User: The target is a HicB family antitoxin from a type II toxin-antitoxin system of Eubacteriales.

Target sequence: MTQQYCARLIPENDGRWTVEVPALPGCVTWGNTREEALERIKEAVELYLEVLKEEGKPIPADKSIFTKIEVAI

Starting nanobody, numbered sequentially: QVQLQESGGGLVQPGGSLRLSCAASGTIYRAGAMGWYRQAPGKERELVASILAGKLKNYAESVEGRFTISRDNVKNTLYLQMNSLKPEDTAMYYCRDGVHDSWGQGTQVTVSS

The predicted pose of the binder on its target:
Amino acid sequence: MTQQYCARLIPENDGRWTVEVPALPGCVTWGNTREEALERIKEAVELYLEVLKEEGKPIPADKSIFTKIEVAI
Amino acid sequence: QVQLQESGGGLVQPGGSLRLSCAASGTIYRAGAMGWYRQAPGKERELVASILAGKLKNYAESVEGRFTISRDNVKNTLYLQMNSLKPEDTAMYYCRDGVHDSWGQGTQVTVSS
Repeated sequence: MTQQYCARLIPENDGRWTVEVPALPGCVTWGNTREEALERIKEAVELYLEVLKEEGKPIPADKSIFTKIEVAI
Repeated sequence: QVQLQESGGGLVQPGGSLRLSCAASGTIYRAGAMGWYRQAPGKERELVASILAGKLKNYAESVEGRFTISRDNVKNTLYLQMNSLKPEDTAMYYCRDGVHDSWGQGTQVTVSS
């Protein structure tokens, strides 16, 4: 059984990608491409959750949905 | 809630070495990421190195093989060992705690002949 977490991808001006999981405070990494960043955030989440387990802390669930809205400005 | 203080910057010749330190006051999340960023005059701030969960390290391509990030959880201190320094490494270096989105005030590194 797997759990899903929303990942937020942020393109940087130098062509790299920052990626974070908002449900896990401080779970952030980056990659040289979008695909690399996604691979690295998966590893980052696994390590993050390993530390939570070692400390006896609950594993947060992520039920968030992100959507874009159009507004006049 | 977290105060970060960088130190260890200075003037160094090309090919030289420096070790940066970032002392943290307050609670640091062991699972979270910490990192080093730099900003040269006229440029945007860029990520140099990060470490997550004390284990997952990432480096900018320009510093890979020359810089080493590490973290001492007992002392709440983040380090950046900088070897084989080049003039293009000249910048203000900032420590960041990703959990609290906190930044230090920076330490200047100047590499010149």

Reply: All structures and binding effects here are computed predictions, not measurements.

User: What do A33R and L56P do to the binder?

Reply: Ala33 in CDR1 forms a backbone-to-backbone hydrogen bond with target Gly26, and Leu56 in CDR2 rests against the target's helical Glu43, Ala44 and Leu47. Predicted affinity decreases sharply. No reliable pose emerges, but arginine may crowd the backbone pairing, or proline may distort CDR2. The starting design remains the parent, the best design so far.

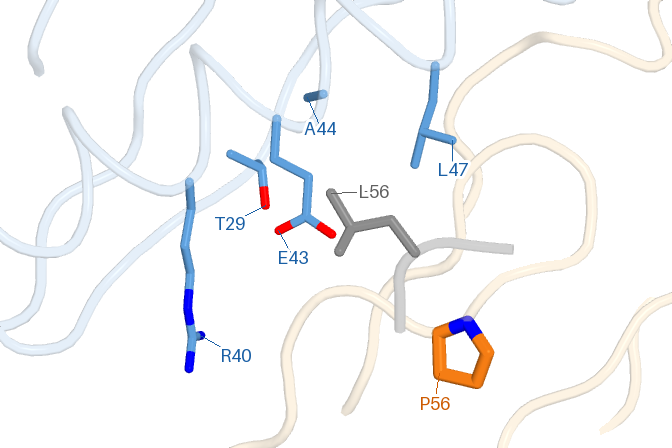
L56P overlaid on the parent's pose near target Glu43, Ala44 and Leu47, with the old side chain gray, the new one orange and target residues blue. These views use one predicted model apiece and draw its polar contacts as dashes; the text counts only contacts that most of the models share.

User: What about G32F with S50M?

Reply: Gly32 in CDR1 grazes target Gly26 and Tyr48, while Ser50 in CDR2 just reaches target Trp30. Predicted affinity is essentially unchanged, so the parent stays. Phe32 meets target Pro25 and Gly26, Met50 covers target Val28, Thr29 and Trp30, and binder Tyr29 engages target Leu52 and Glu55. Losing the salt bridge from binder Lys55 to target Glu50 may offset these gains.

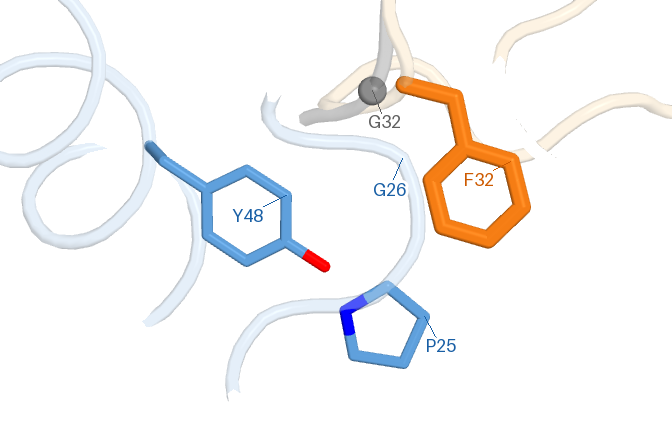
G32F beside target Pro25, Gly26 and Tyr48.

User: And L52T with Y59M, both in CDR2?

Reply: Leu52 sits against target Cys27 and Ala44, whereas Tyr59 has no consistent target contact. Predicted affinity is much lower. The mutant cannot be placed confidently; small, polar threonine may be a poor substitute on this nonpolar patch.

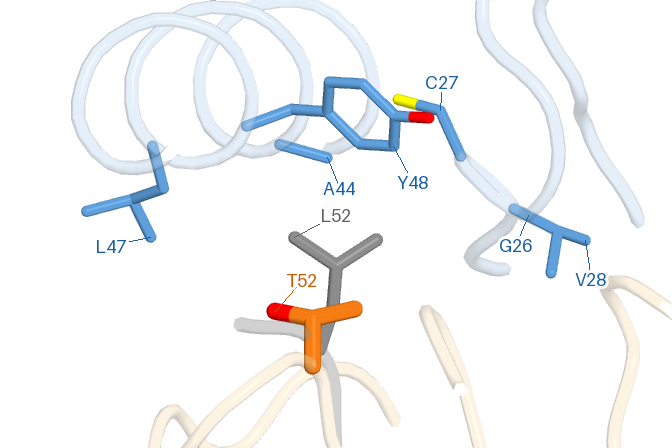
L52T overlaid on the parent's pose near target Cys27 and Ala44.

User: How does A31V with Y59R fare?

Reply: Ala31 in CDR1 nestles against the target's helical Tyr48 and Val51, and Tyr59 has no steady partner. The predicted effect is strongly negative. The binding geometry is uncertain, though branched valine may need more room than alanine's site offers.

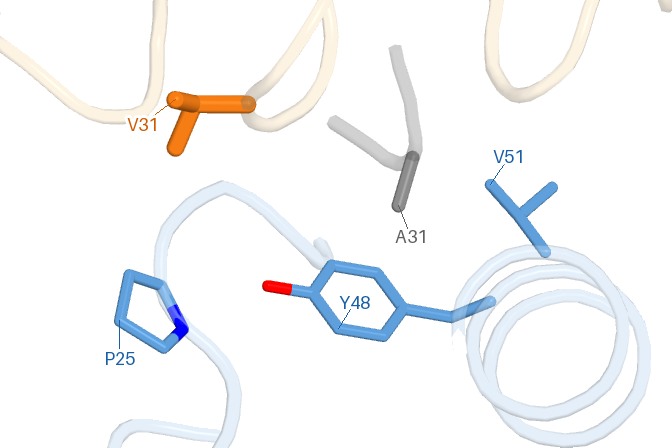
A31V overlaid on the parent's pose near target Pro25, Tyr48 and Val51.

User: What happens with R30M and A31T?

Reply: Arg30 in CDR1 touches target Val51 and forms salt bridges with target Glu54 and Glu55, while Ala31 meets target Tyr48 and Val51. Predicted affinity decreases greatly. There is no dependable pose, so lost charge pairing and crowding by threonine are only plausible explanations.

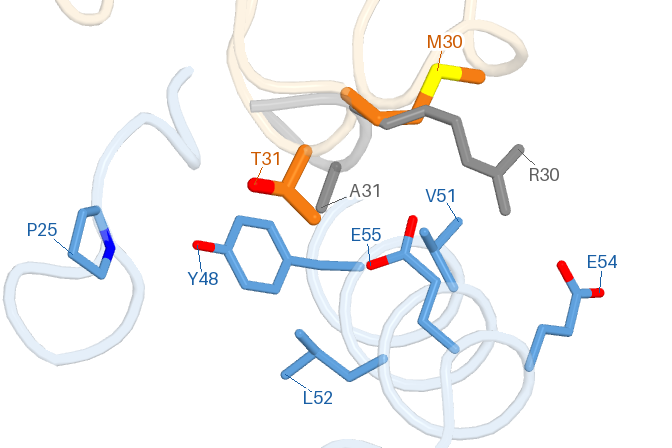
A31T and R30M with target Tyr48, Val51, Glu54 and Glu55.

User: And A31R with Y59D?

Reply: These again replace the alanine against target Tyr48 and Val51 and a tyrosine without lasting contacts. Predicted affinity is lower. The mutant has no convincing placement. Arginine may be too large, although every edit of Ala31 so far has a companion that could share the blame.

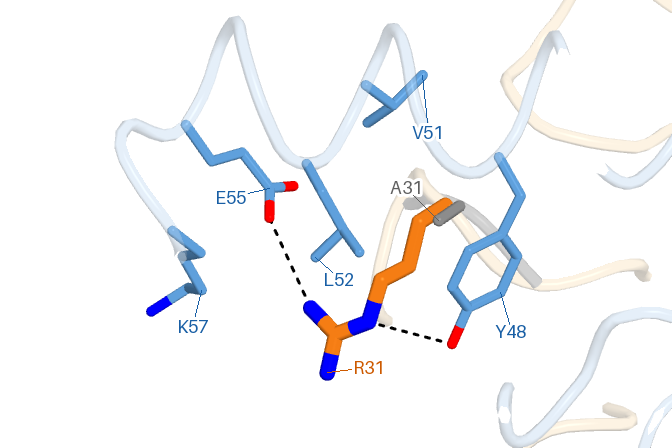
A31R near target Tyr48, Val51 and Glu55.

User: What do Y29I and L52R do?

Reply: Tyr29 in CDR1 has no stable hold on the target, while Leu52 contacts target Cys27 and Ala44. The predicted effect is strongly negative. No trustworthy complex emerges, possibly because burying a charge in leucine's nonpolar site is costly.

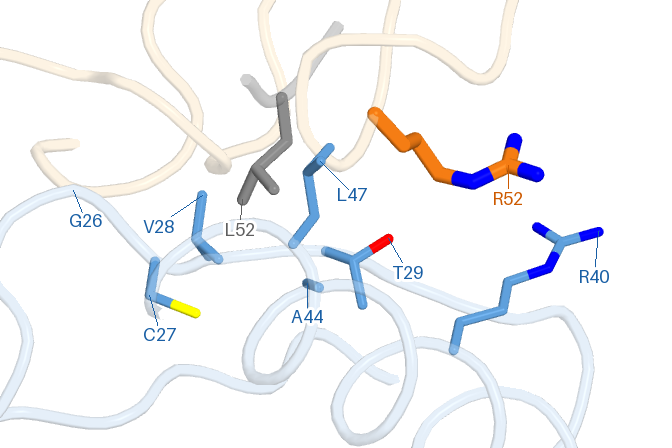
L52R near target Cys27, Arg40 and Ala44.

User: How about Y59F with V99I?

Reply: Tyr59 lacks a regular partner, and Val99 in CDR3 lies on the target loop at Pro25 and Gly26. Predicted affinity decreases. Ile99 keeps those contacts and Phe59 adds none. Elsewhere, binder Glu44 loses its hydrogen bond to target Asn13, and binder Lys55 its salt bridge to target Glu50. Contacts at the edited sites do not explain the result.

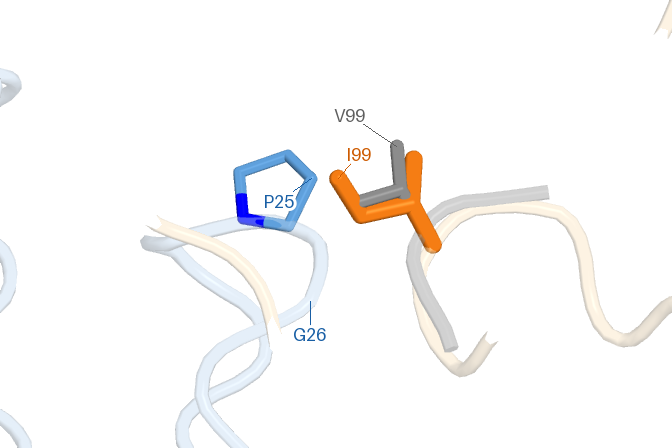
V99I beside target Pro25 and Gly26.

User: And S50T with L56S?

Reply: Ser50 brushes target Trp30, and Leu56 lies along target Glu43, Ala44 and Leu47. This mutant's predicted affinity is lower. Its pose is unresolved, but serine probably gives up leucine's nonpolar cover of the helix.

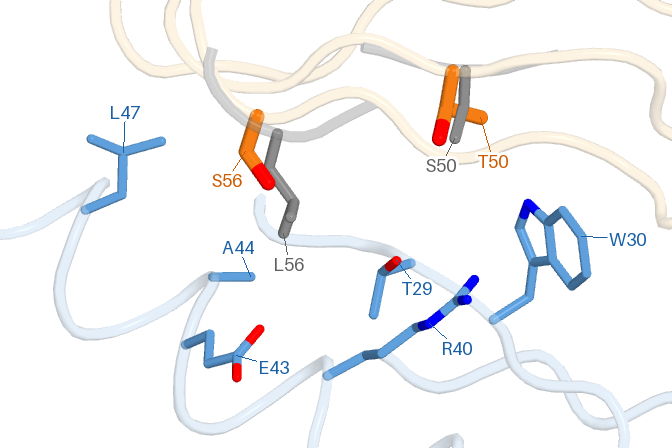
L56S and S50T with target Trp30, Glu43, Ala44 and Leu47.

User: What about Y29S with N58D?

Reply: Tyr29 has no steady contact. Asn58 in CDR2 hydrogen-bonds to target Thr29 and Arg40 and leans on target Trp30. Predicted affinity increases, and this mutant becomes the parent.

Asp58 keeps the Thr29 and Trp30 contacts and forms a salt bridge with Arg40, while Ser29 stays unengaged. The charge pairing is the likely reason, though neither edit is tested alone. The gain comes despite lost polar links from binder Glu44, Leu47 and Lys55 to target Asn13, Arg16 and Glu50, respectively.

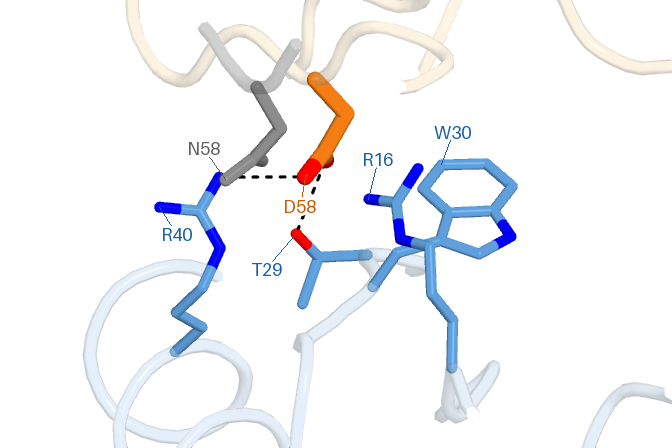
N58D with target Arg16, Thr29, Trp30 and Arg40.

User: How do G98F and V99A in CDR3 fare?

Reply: In the new parent, Gly98 skims target Gly26 and Val99 touches target Pro25. Predicted affinity is much higher, so both edits join the parent.

Phe98 lies against Val28 and Trp30 on the target strand, and Ala99 retains the Pro25 contact. Binder Asp58 gains a salt bridge to target Arg16 and loses its hydrogen bond to target Thr29. The aromatic ring probably buries surface that glycine cannot reach, and the smaller neighbor may help it settle.

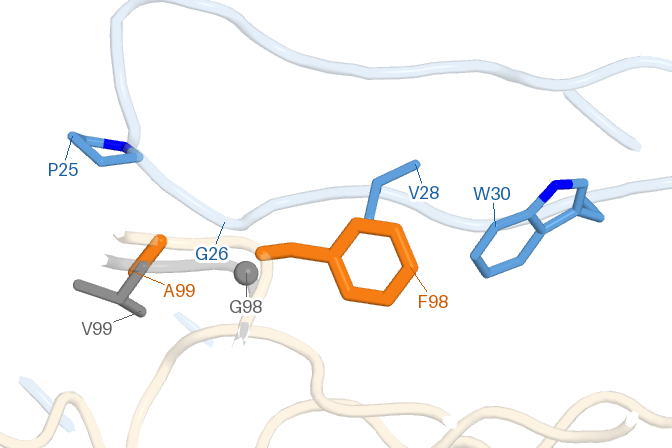
G98F and V99A with target Pro25, Gly26, Val28 and Trp30.

User: What happens with G32D and F98I?

Reply: Gly32 lightly contacts target Pro25, Gly26 and Tyr48, and Phe98 covers target Val28 and Trp30. Predicted affinity decreases steeply. No pose is reliable. Aspartate may bring an unpaired charge into a tight space, and isoleucine may not replace the ring's broad face.

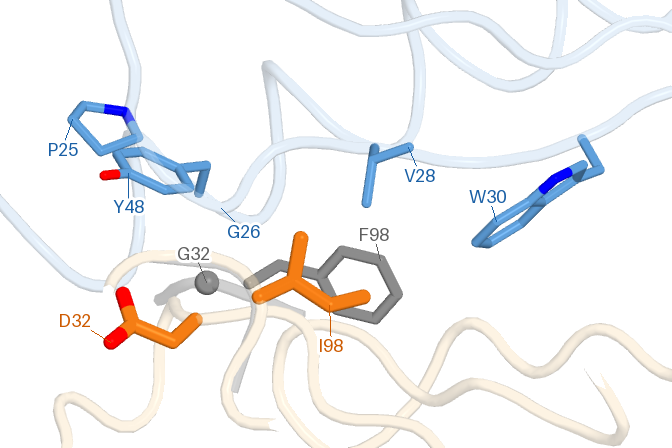
F98I and G32D with target Gly26, Val28, Trp30 and Tyr48.

User: And R30M with A53M?

Reply: Arg30 pairs with target Glu55, and Ala53 in CDR2 touches target Leu47. The predicted effect is strongly negative. Met30 only grazes target Val51 and Glu55, while Met53 reaches target Leu47 and Val51. Binder Leu56 also gains target Leu47, but binder Leu52 and Ala99 lose target Cys27 and Pro25, respectively. The missing salt bridge or a shift forced by Met53 could be responsible.

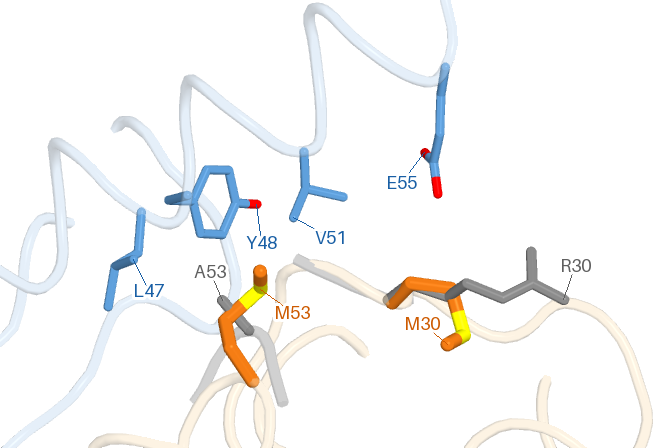
A53M and R30M with target Leu47, Val51 and Glu55.

User: What do L52I and D58Q do?

Reply: Leu52 contacts target Cys27 and Ala44; Asp58 pairs with target Arg16 and rests on target Trp30. Predicted affinity is lower. Ile52 keeps both partners, and Gln58 touches Trp30 and hydrogen-bonds to its backbone, but the salt bridge is gone. Among other shifts, binder Phe98 loses target Trp30, and binder Lys57 loses its backbone hydrogen bond to target Arg40. A neutral amide probably suits this arginine-flanked site less well.

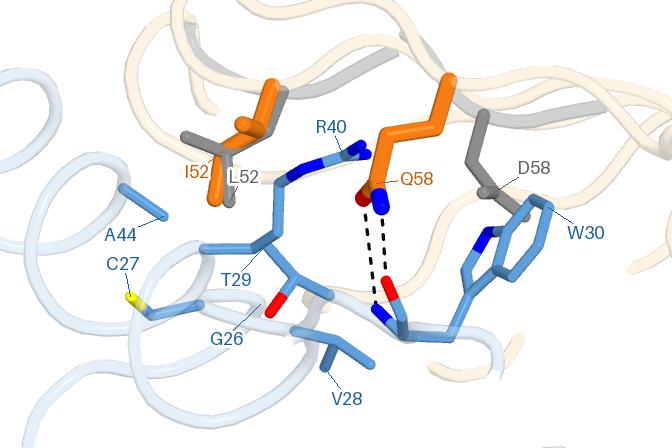
L52I and D58Q with target Cys27, Trp30, Arg40 and Ala44.

User: How about S50D with A99T?

Reply: In this parent Ser50 sits against target Trp30, and Ala99 against target Pro25. The predicted effect is negative. Both replacements keep those contacts, but binder Asp58 loses target Trp30. The contacts explain little, though a second negative charge nearby might displace Asp58.

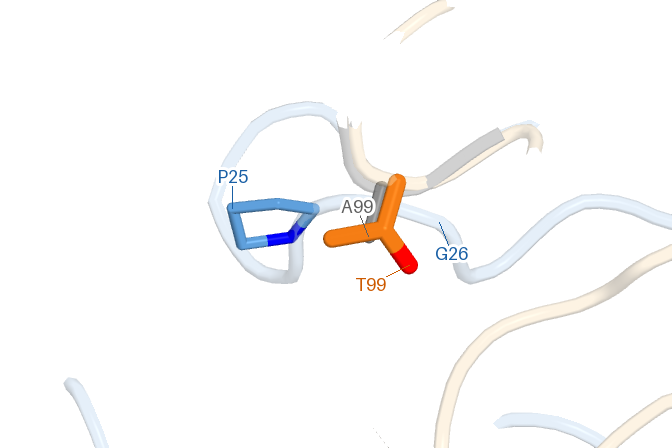
A99T beside target Pro25 and Gly26.

User: And L52F with Y59Q?

Reply: Leu52 lies against target Cys27 and Ala44, and Tyr59 just reaches target Arg16. Predicted affinity is far lower. Phe52 keeps its partners and adds target Tyr48, while Gln59 has no steady contact. Target Leu47 gains binder Leu56 but loses binder Ala53, and binder Ala99 leaves target Pro25. The larger ring may wedge neighboring contacts apart.

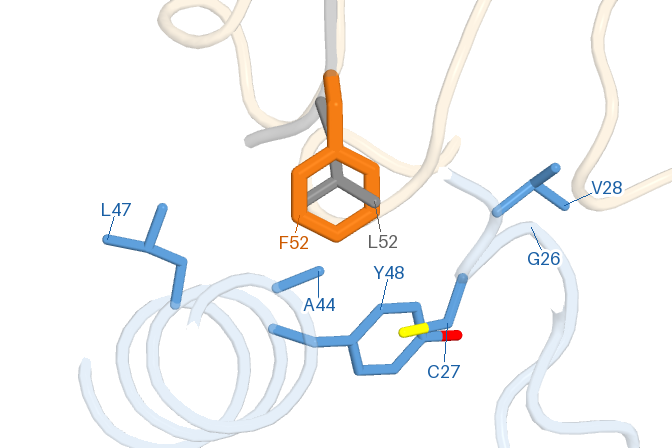
L52F with target Cys27, Ala44, Leu47 and Tyr48.

User: What about R30V with A33L?

Reply: Arg30 forms a salt bridge with target Glu55, and Ala33 pairs its backbone with target Gly26. Predicted affinity decreases sharply. Val30 makes a backbone hydrogen bond to Glu55, and Leu33 keeps the Gly26 bond while reaching target Val28 and Trp30. Binder Ser29 and Leu56 gain contacts, but binder Ser50, Leu52 and Lys55 lose target Trp30, Cys27 and Leu47, respectively. Leu33 may crowd the patch Phe98 already occupies, and hydrogen bonds may not compensate for the lost charge pair.

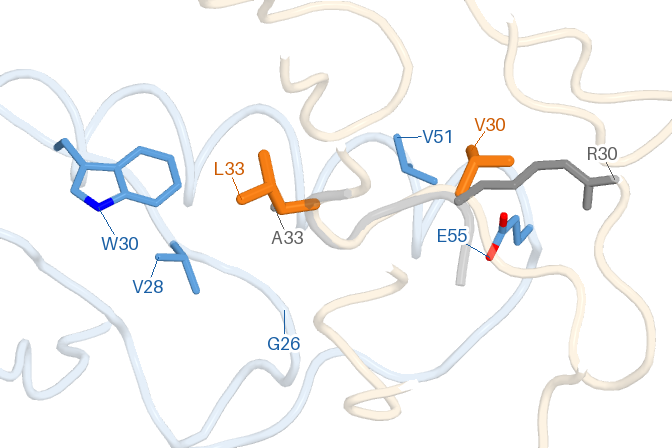
A33L and R30V with target Gly26, Val28, Trp30 and Glu55.

User: How does G32A with L52G fare?

Reply: Gly32 brushes target Pro25, Gly26 and Tyr48, while Leu52 contacts target Cys27 and Ala44. The predicted effect is strongly negative. Ala32 settles against target Gly26, but Gly52 holds no steady contact, and binder Lys55 loses target Leu47. Removing the leucine side chain probably leaves a cavity.

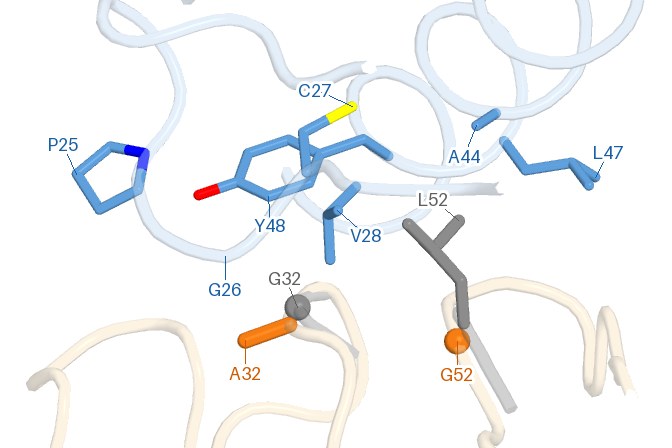
L52G and G32A with target Gly26, Cys27, Ala44 and Tyr48.

User: Which design is best overall?

Reply: The parent carrying Y29S, N58D, G98F and V99A. Its predicted affinity is much higher than the starting design's, and its interface is modelled with confidence.

Its sequence: QVQLQESGGGLVQPGGSLRLSCAASGTISRAGAMGWYRQAPGKERELVASILAGKLKDYAESVEGRFTISRDNVKNTLYLQMNSLKPEDTAMYYCRDFAHDSWGQGTQVTVSS

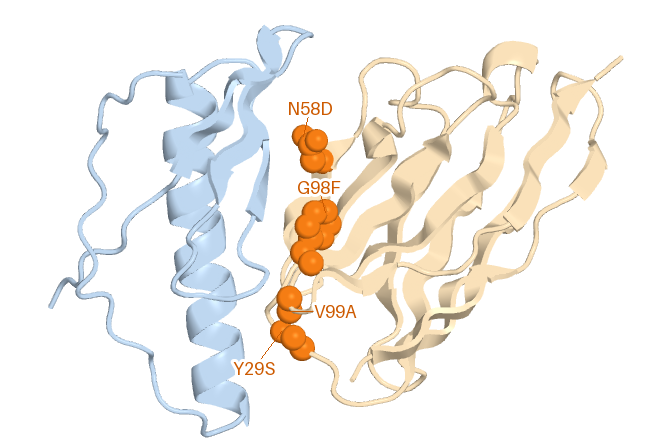
The whole final complex, with the target pale blue, the binder pale orange and side chains that differ from the start as orange spheres.

User: What does this target want from a binder?

Reply: Because the edits come in pairs, individual preferences are inferences. The predictions favor an aromatic ring at binder position 98 over target Val28 and Trp30, with a small alanine at 99 against target Pro25. They also favor complementary charges: binder Asp58 near target Arg16 and Arg40, and binder Arg30 facing target Glu55.

Binder position 52 appears to need leucine's size and shape against target Cys27 and Ala44, since every mutant replacing it has lower predicted affinity. Binder Leu56 adds nonpolar cover on the helix. Alanines at binder positions 31, 33 and 53 seem to allow a close approach, including the backbone bond to target Gly26.

The predictions argue against enlarging those alanines, removing the paired charges, or adding charge at binder positions 32, 50 or 52. Extra bulk looks useful where it covers open nonpolar surface without displacing the packing around it.